Antibody variants against a hemerythrin-like protein

The target was a hemerythrin-like domain-containing protein from Burkholderiales.

Target sequence: MNIDKFKTDHVAILSGIQRLRDLTQLGVAASDEIATALVKFSTTIRLHLAAEDKFLYPSLEKSQDPQVVALSRRFENEMADIASRFMTFARNWNLGAKIAADFDGFRRAANLTLKPVWDRMQQENREFYPRIEAS

Starting antibody Fv, numbered sequentially along each chain: VH: QVQLVQSGAEVKKPGASVKVSCKAFGYTFTRYIIHWVRQAPGQGLEWVGWINPKNGKTNYAQKFQGRVTMTRDTSISTAYMELSRLRSDDTAVYYCARSWLKYEALDIWGQGTMVTVSS VL: DIQMTQSPSSVSASVGDRVTIACRASESIDKNLNWYQQRPGKAPQLLIYANKFLESGVPSRFSGSGSGTDFTLTINSLQPEDFATYYCQQYYDLKLTFGGGTKLEIK

Co-folded model of the target and the binder:
Amino acid sequence: MNIDKFKTDHVAILSGIQRLRDLTQLGVAASDEIATALVKFSTTIRLHLAAEDKFLYPSLEKSQDPQVVALSRRFENEMADIASRFMTFARNWNLGAKIAADFDGFRRAANLTLKPVWDRMQQENREFYPRIEAS
Amino acid sequence: QVQLVQSGAEVKKPGASVKVSCKAFGYTFTRYIIHWVRQAPGQGLEWVGWINPKNGKTNYAQKFQGRVTMTRDTSISTAYMELSRLRSDDTAVYYCARSWLKYEALDIWGQGTMVTVSS
Amino acid sequence: DIQMTQSPSSVSASVGDRVTIACRASESIDKNLNWYQQRPGKAPQLLIYANKFLESGVPSRFSGSGSGTDFTLTINSLQPEDFATYYCQQYYDLKLTFGGGTKLEIK
Repeated sequence: MNIDKFKTDHVAILSGIQRLRDLTQLGVAASDEIATALVKFSTTIRLHLAAEDKFLYPSLEKSQDPQVVALSRRFENEMADIASRFMTFARNWNLGAKIAADFDGFRRAANLTLKPVWDRMQQENREFYPRIEAS
Repeated sequence: QVQLVQSGAEVKKPGASVKVSCKAFGYTFTRYIIHWVRQAPGQGLEWVGWINPKNGKTNYAQKFQGRVTMTRDTSISTAYMELSRLRSDDTAVYYCARSWLKYEALDIWGQGTMVTVSS
Repeated sequence: DIQMTQSPSSVSASVGDRVTIACRASESIDKNLNWYQQRPGKAPQLLIYANKFLESGVPSRFSGSGSGTDFTLTINSLQPEDFATYYCQQYYDLKLTFGGGTKLEIK
């Protein structure tokens, strides 16, 4: 199975996380720019997850390698919490006015959300996608 | 390879100062906060403070206010912690560690620098 | 300041045992809790962040749970390399604070 599109999406997602981190270091003055970057970033993640749900996981469920099926199900189940945390975070902080009004709350939510997404993308690149390509 | 490499062990007399270095490899130094954490022999971890390498801003634990200075040199990707007016109870291993956002998890730690303060 | 209290301060266990370590915050820290492992003579290593996510390379026998003020680190089927000291650490406010540590010793 060709997964180059999903790997390319990961590059965009990792870049988006880096952008958000850089803007957050500028503080409350960057609230409007943070919100704009977050909305764009959330669109990228939503499209990536939808493509995984529609194409990747259903295809892998039909694999004749039971280890690939088991790995795919585990990864899909583990993503649910990460995706839920991200969607809540993106919804809560989608306007510069919201971020500016409670910058400490934004920072705390970012701290709970962004590293899990980052680490999951790296884990998929390192452990999941190579297994899929080899099968 | 992402790593933090610290300067070697130091032996100091009470009243002296010590400056420990922490050199970053394998990542963009100015994108992560550097924390300093110490551990006295047989004791737990104690946070000393942090520095933001991008702008040089610092935050110190109240216990160390007035005795600690944290600096950095972005041209060589190195952070420094200087502790003055040393006492015997400053004897500890001093670690540098990095974090993503301010106060997030300390994902990479240096090997530690033993500072011994003895008469 | 947010105080972090770990219990027990030490525990003796055998390879294959299930071990549970508790961490309590003096006020709610939501899920802003990390766990570190420190093997003898080594620097601490991040084990779990945001109360339940395993750092890269950490075995699945480690798990974290809890929210608010009460948190638990669990090690299922203890291995020889797991004999170490474990620290919790909050990052909810602007100051980091660590728990006092729990030393896990071979019985």

Every structure and outcome here came from computational prediction, and none was measured in an experiment.

Round 1 tested light-chain F53Y in CDR-L2, where phenylalanine rested against target Ile82, Arg85 and Pro116. Predicted binding was weaker, so the starting design remained the incumbent, the best design so far and the basis for the next mutation. The variant could not be placed reliably on the target, leaving the cost of one added hydroxyl unexplained.

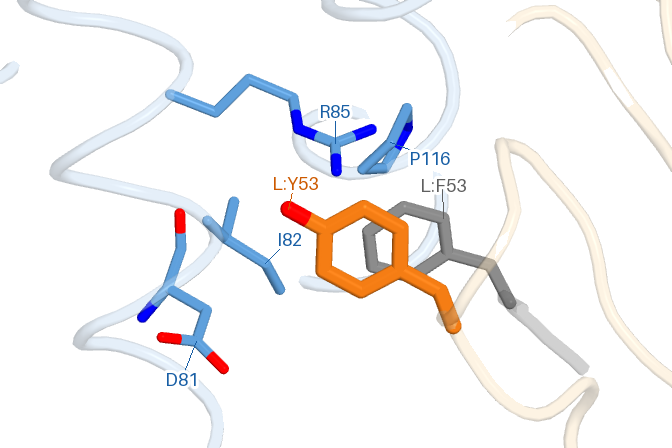
Light-chain F53Y, with the old side chain gray, the new one orange, and target Asp81, Ile82, Arg85 and Pro116 blue. Here and below, any dashes link polar atoms that lie close in one sampled model; the text goes by what most predictions agree on, which may be fewer bonds.

Round 2 made light-chain Y92G in CDR-L3. The tyrosine lay against target Arg108 and hydrogen-bonded to it through the backbone. Predicted affinity decreased sharply, and no dependable complex emerged. Glycine can still make backbone hydrogen bonds, so the likelier costs were the missing ring and a more flexible loop.

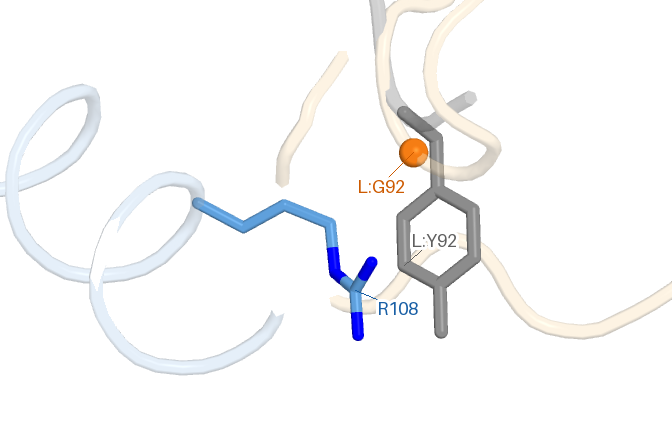
Light-chain Y92G beside target Arg108.

In round 3, heavy-chain L101S replaced a CDR-H3 leucine that touched target Arg21 and Asn111. The mutation was computed to be highly unfavorable, and the binding geometry was uncertain. Even polar residues such as arginine offer carbon surface for packing, and a small serine probably could not cover it as leucine had.

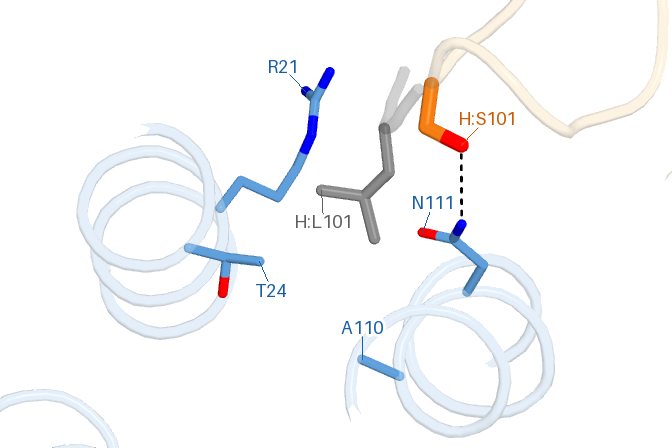
Heavy-chain L101S with target Arg21, Thr24, Ala110 and Asn111.

Round 4 changed the neighboring position with heavy-chain W100D. The tryptophan nestled among target Ile17, Arg21, Leu114, Lys115 and Trp118. Predicted binding was far weaker, with no trustworthy placement of the antibody. Although two of those target residues were positively charged, a short carboxylate was presumably a poor substitute for a broad ring in such hydrophobic surroundings.

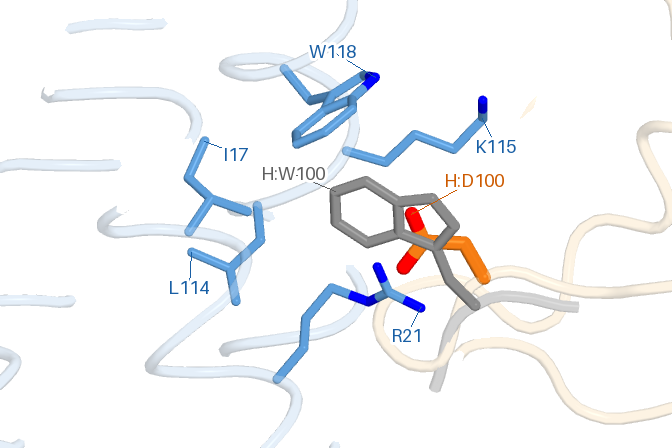
Heavy-chain W100D, laid onto the earlier design's pose, among target Ile17, Arg21, Leu114, Lys115 and Trp118.

Round 5 introduced heavy-chain E104D, shortening a CDR-H3 glutamate that leaned on target Asn111 and Lys115. Predicted affinity increased, and the variant became the incumbent. Aspartate only grazed the same two residues, so no added contact explained the gain. It may have kept a negative charge near the target lysine while fitting more easily.

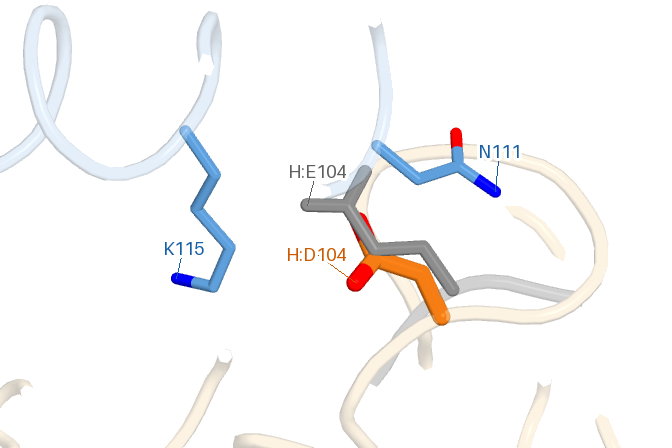
Heavy-chain E104D with target Asn111 and Lys115.

Round 6 combined light-chain K31R+F53W. The CDR-L1 lysine touched target Leu112 and sat near the like charge of Arg85, while the phenylalanine covered target Ile82, Arg85 and Pro116. The pair was computed to be unfavorable and was dropped. Arginine kept the lysine's contacts and tryptophan additionally reached target Asp81, but light-chain Ala50 and Tyr91 lost their packing against target Leu112 and Asn111, respectively. The extra bulk may have displaced these neighbors, though neither mutation could be blamed alone.

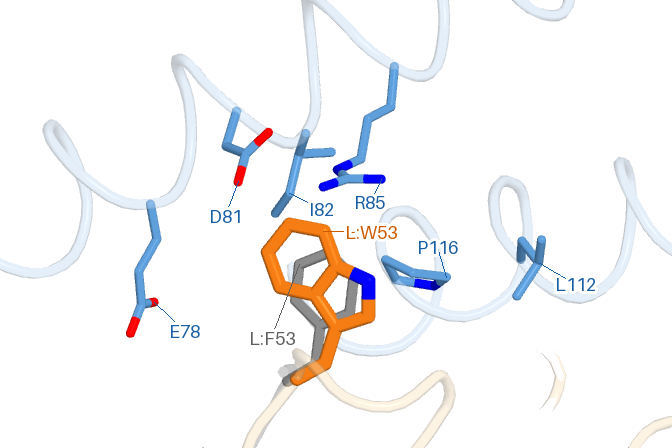
Light-chain F53W with nearby target residues, including Asp81, Ile82, Arg85 and Pro116.

Round 7 tried light-chain F53S+S56G, changing the same phenylalanine and a serine that hydrogen-bonded to target Arg126. Predicted binding was much weaker than the incumbent's. The complex could not be modelled with confidence, but removing both a ring and a hydrogen-bonding group plausibly deprived CDR-L2 of much of its hold.

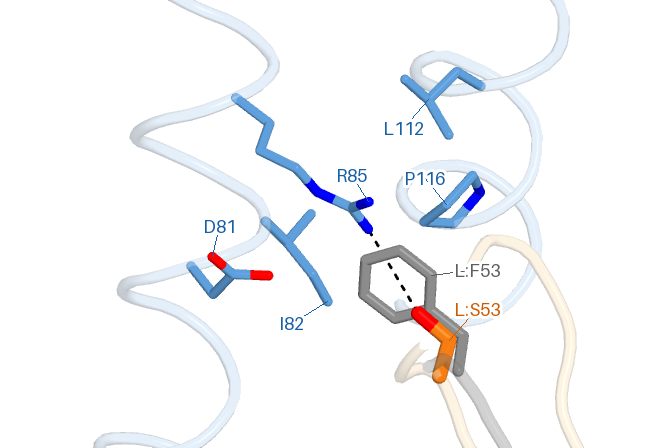
Light-chain F53S with target Asp81, Ile82, Arg85, Leu112 and Pro116.

Round 8 reversed a charge in CDR-H1 with heavy-chain R31D. The arginine packed against target Gln18, formed a salt bridge with Asp22 and made a backbone hydrogen bond to Arg21. Predicted affinity decreased. Aspartate retained only the backbone bond, and a new contact between light-chain Leu94 and target Arg107 did not compensate. Putting an acid near target Asp22, where a salt bridge had been, was the likely cost.

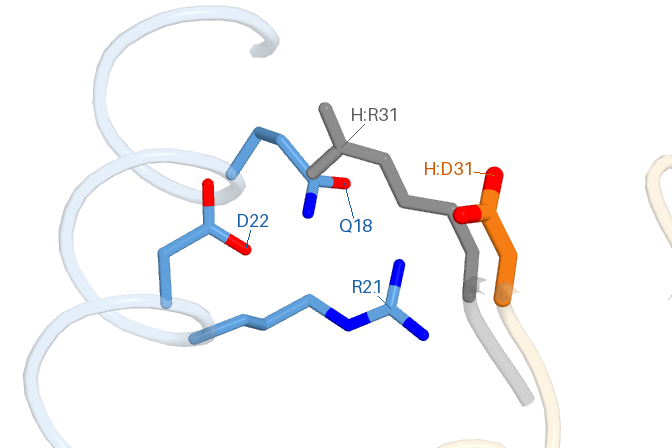
Heavy-chain R31D with target Gln18, Arg21 and Asp22.

Round 9 paired heavy-chain R31K + light-chain N51S, replacing that same arginine and an asparagine that just brushed target Arg85. Together they were computed to be strongly unfavorable. Lysine kept the backbone bond to target Arg21 but engaged neither Gln18 nor Asp22. The serine made no lasting contact, and light-chain Phe53 lost touch with target Ile82. Positive charge alone apparently did not reproduce arginine's contacts, although the second mutation may have shared in the penalty.

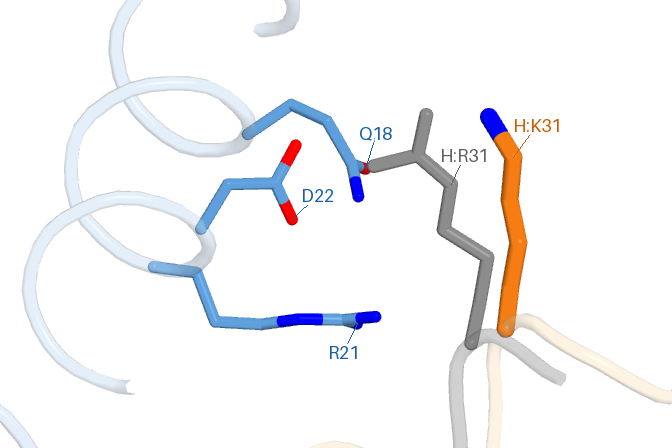
Heavy-chain R31K with target Gln18, Arg21 and Asp22.

Round 10 made light-chain F53Y+Y91N. The phenylalanine sat against target Ile82, Arg85 and Pro116, and the CDR-L3 tyrosine against target Asn111. Predicted binding was stronger, and both mutations joined heavy-chain E104D in the incumbent. Light-chain Tyr53 preserved the ring packing and added hydrogen bonds to target Asp81 and Arg85, while light-chain Asn91 had no consistent partner. The new bonds may have helped, but F53Y alone had been unfavorable in round 1. Any benefit from it therefore seemed to depend on light-chain Y91N, heavy-chain E104D or both.

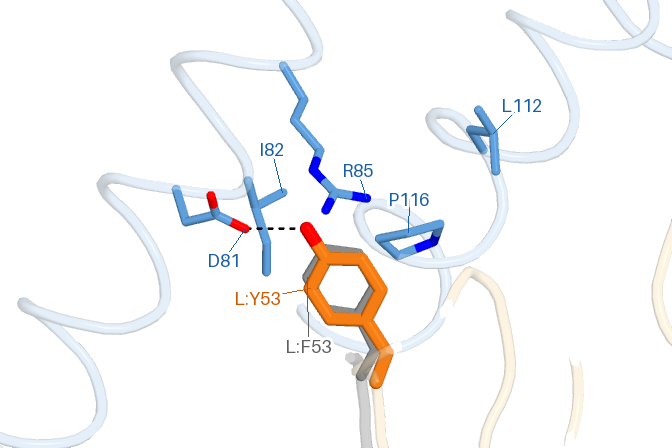
Light-chain F53Y with target Asp81, Ile82, Arg85, Leu112 and Pro116.

In round 11, heavy-chain I33P replaced a CDR-H1 isoleucine that had no stable contact with the target. Predicted affinity increased, making this the new incumbent. Proline also stayed off the target, but heavy-chain Tyr32 gained packing against target Arg21, and heavy-chain Leu101 against target Leu114. The effect was probably indirect: proline restricts the backbone and may have settled the nearby loops.

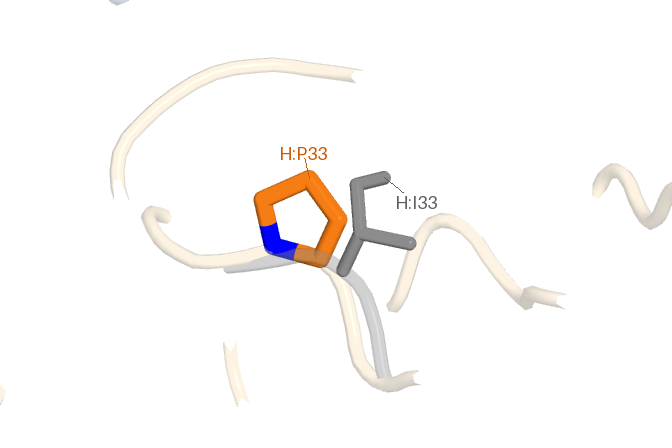
Heavy-chain I33P, with no target residue near enough to be drawn.

Round 12 tested heavy-chain Y103P + light-chain Y92F. The heavy-chain tyrosine lay on target Arg107 with a backbone hydrogen bond to Asn111, and the light-chain tyrosine lay on target Arg108 with a backbone bond to Arg107. The result was weaker predicted binding. Proline kept both contacts, while phenylalanine kept its packing and moved its backbone bond to target Arg108. Elsewhere, light-chain Asn32 and Asn91 lost hydrogen bonds to the target, and heavy-chain Leu101 left target Leu114. A small rearrangement, caused by either mutation or both, may have been responsible.

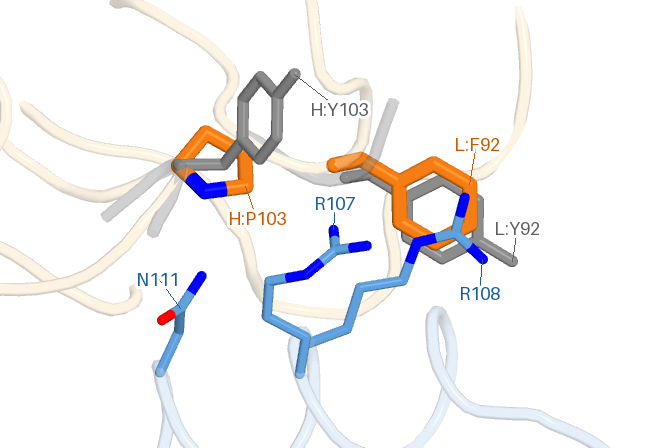
Light-chain Y92F and heavy-chain Y103P with target Arg107, Arg108 and Asn111.

Round 13 brought together heavy-chain D104P + light-chain Y53F. The aspartate by then packed against target Asn111, and the tyrosine had its ring contacts and its hydrogen bonds to target Asp81 and Arg85. Predicted affinity decreased steeply. The antibody adopted a different pose, with the proline only skimming target Arg46 and the phenylalanine making no regular contact. Proline may have reshaped CDR-H3, but its effect could not be separated from the loss of the hydroxyl.

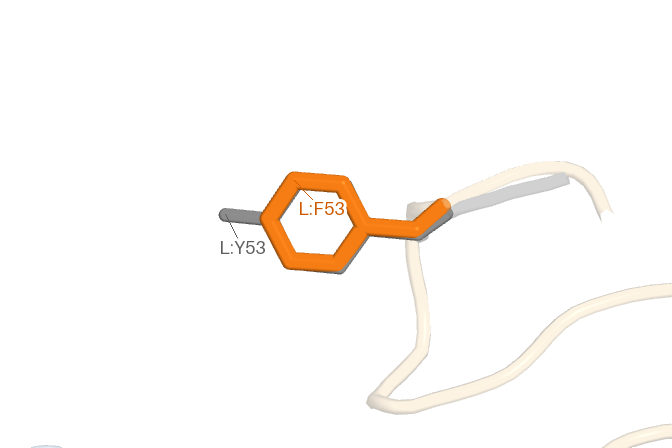
Light-chain Y53F, with the old binder laid onto the new pose and no target residue near enough to be drawn.

Round 14 made light-chain E55K+D93Y. The CDR-L2 glutamate formed a salt bridge with target Lys115 while lying near the like charge of Asp119, and the CDR-L3 aspartate lightly touched target Arg107. This combination was computed to be very unfavorable and gave no reliable structure. Turning attraction to target Lys115 into repulsion was a plausible cause, though this round alone could not establish it.

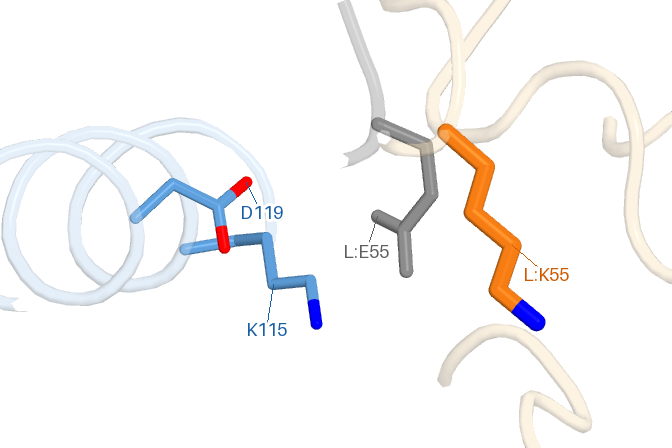
Light-chain E55K with target Lys115 and Asp119.

Round 15 exchanged aromatic residues with heavy-chain W100Y + light-chain Y53F. The tryptophan contacted target Ile17, Arg21, Leu114, Lys115 and Trp118, and the tyrosine hydrogen-bonded to target Asp81 and Arg85 alongside its packing. Predicted binding was far weaker. Heavy-chain Tyr100 no longer reached target Ile17, and light-chain Phe53 kept its packing without the hydrogen bonds. Heavy-chain Tyr103 also lost contact with target Arg107, although heavy-chain Asp107 gained a salt bridge to target Lys115. Both the smaller ring and the missing hydroxyl could have contributed.

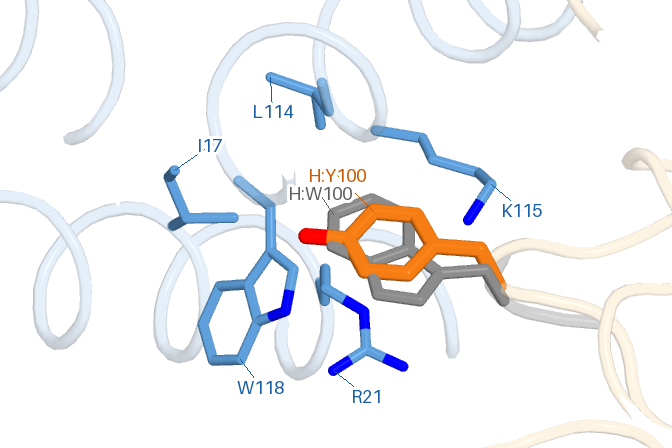
Heavy-chain W100Y among target Ile17, Arg21, Leu114, Lys115 and Trp118.

Round 16 tested light-chain D93Y alone, at the aspartate that grazed target Arg107. Predicted affinity was essentially unchanged, and the incumbent stayed. Tyrosine made the same glancing contact, while heavy-chain Leu101 and light-chain Leu94 each traded one packing partner for another. This tolerance pointed to light-chain E55K as the main liability in round 14.

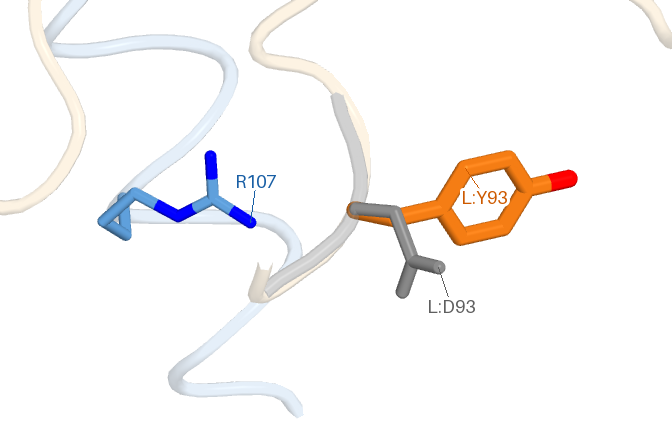
Light-chain D93Y beside target Arg107.

Round 17 introduced light-chain E55R at the glutamate that paired with target Lys115 near Asp119. Predicted affinity decreased greatly, and the antibody's placement was uncertain. A positive residue might have seemed a good partner for target Asp119, but both variants carrying one fared badly, suggesting that the salt bridge to target Lys115 mattered more.

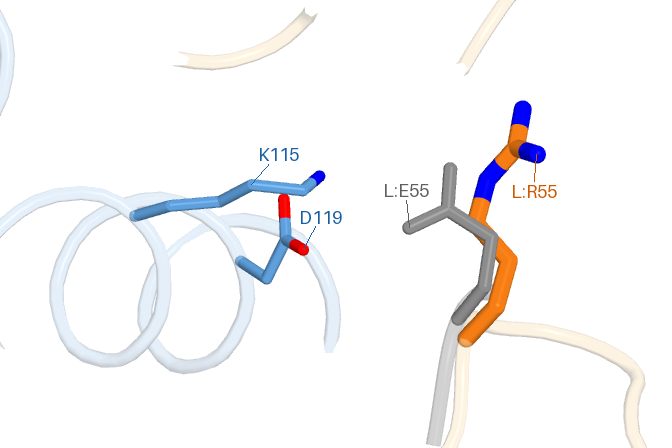
Light-chain E55R, laid onto the earlier design's pose, with target Lys115 and Asp119.

The best design overall was the incumbent from round 11, carrying heavy-chain I33P+E104D and light-chain F53Y+Y91N. Its predicted binding was far stronger than that of the start, and its interface was modelled with confidence.

Final sequence: VH: QVQLVQSGAEVKKPGASVKVSCKAFGYTFTRYPIHWVRQAPGQGLEWVGWINPKNGKTNYAQKFQGRVTMTRDTSISTAYMELSRLRSDDTAVYYCARSWLKYDALDIWGQGTMVTVSS VL: DIQMTQSPSSVSASVGDRVTIACRASESIDKNLNWYQQRPGKAPQLLIYANKYLESGVPSRFSGSGSGTDFTLTINSLQPEDFATYYCQQNYDLKLTFGGGTKLEIK

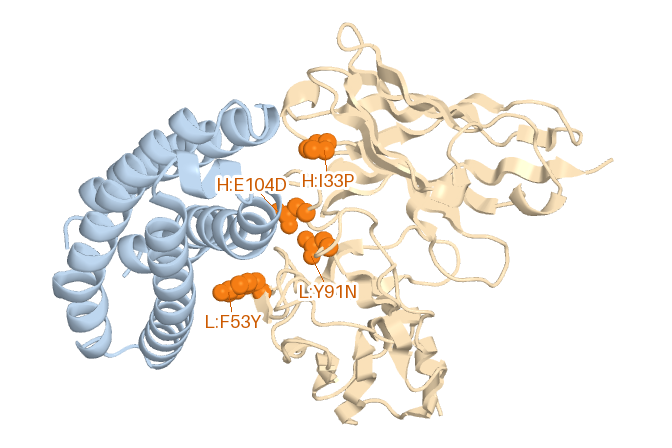
The whole final complex, with the target pale blue, the binder pale orange and side chains that differ from the start as orange spheres.

On this helical surface, the predictions favored large hydrophobic side chains in CDR-H3: heavy-chain Trp100 against target Ile17, Arg21, Leu114, Lys115 and Trp118, with heavy-chain Leu101 beside it. They also favored aromatic rings at light-chain position 92, against target Arg108, and light-chain position 53, against target Ile82, Arg85 and Pro116. Tyrosine at the latter added hydrogen bonds, but came out ahead only in the company of light-chain Asn91 and heavy-chain Asp104.

Around this packing, the preferred charges were heavy-chain Arg31 facing target Asp22 and light-chain Glu55 facing target Lys115. A short acid at heavy-chain position 104 and proline at heavy-chain position 33 each improved predicted binding with little or no direct contact, while light-chain position 93 accepted either aspartate or tyrosine. The predictions argued against shrinking the main packing residues, reversing either of those two salt-bridging charges, or assuming that a chemically similar side chain would preserve the same contacts.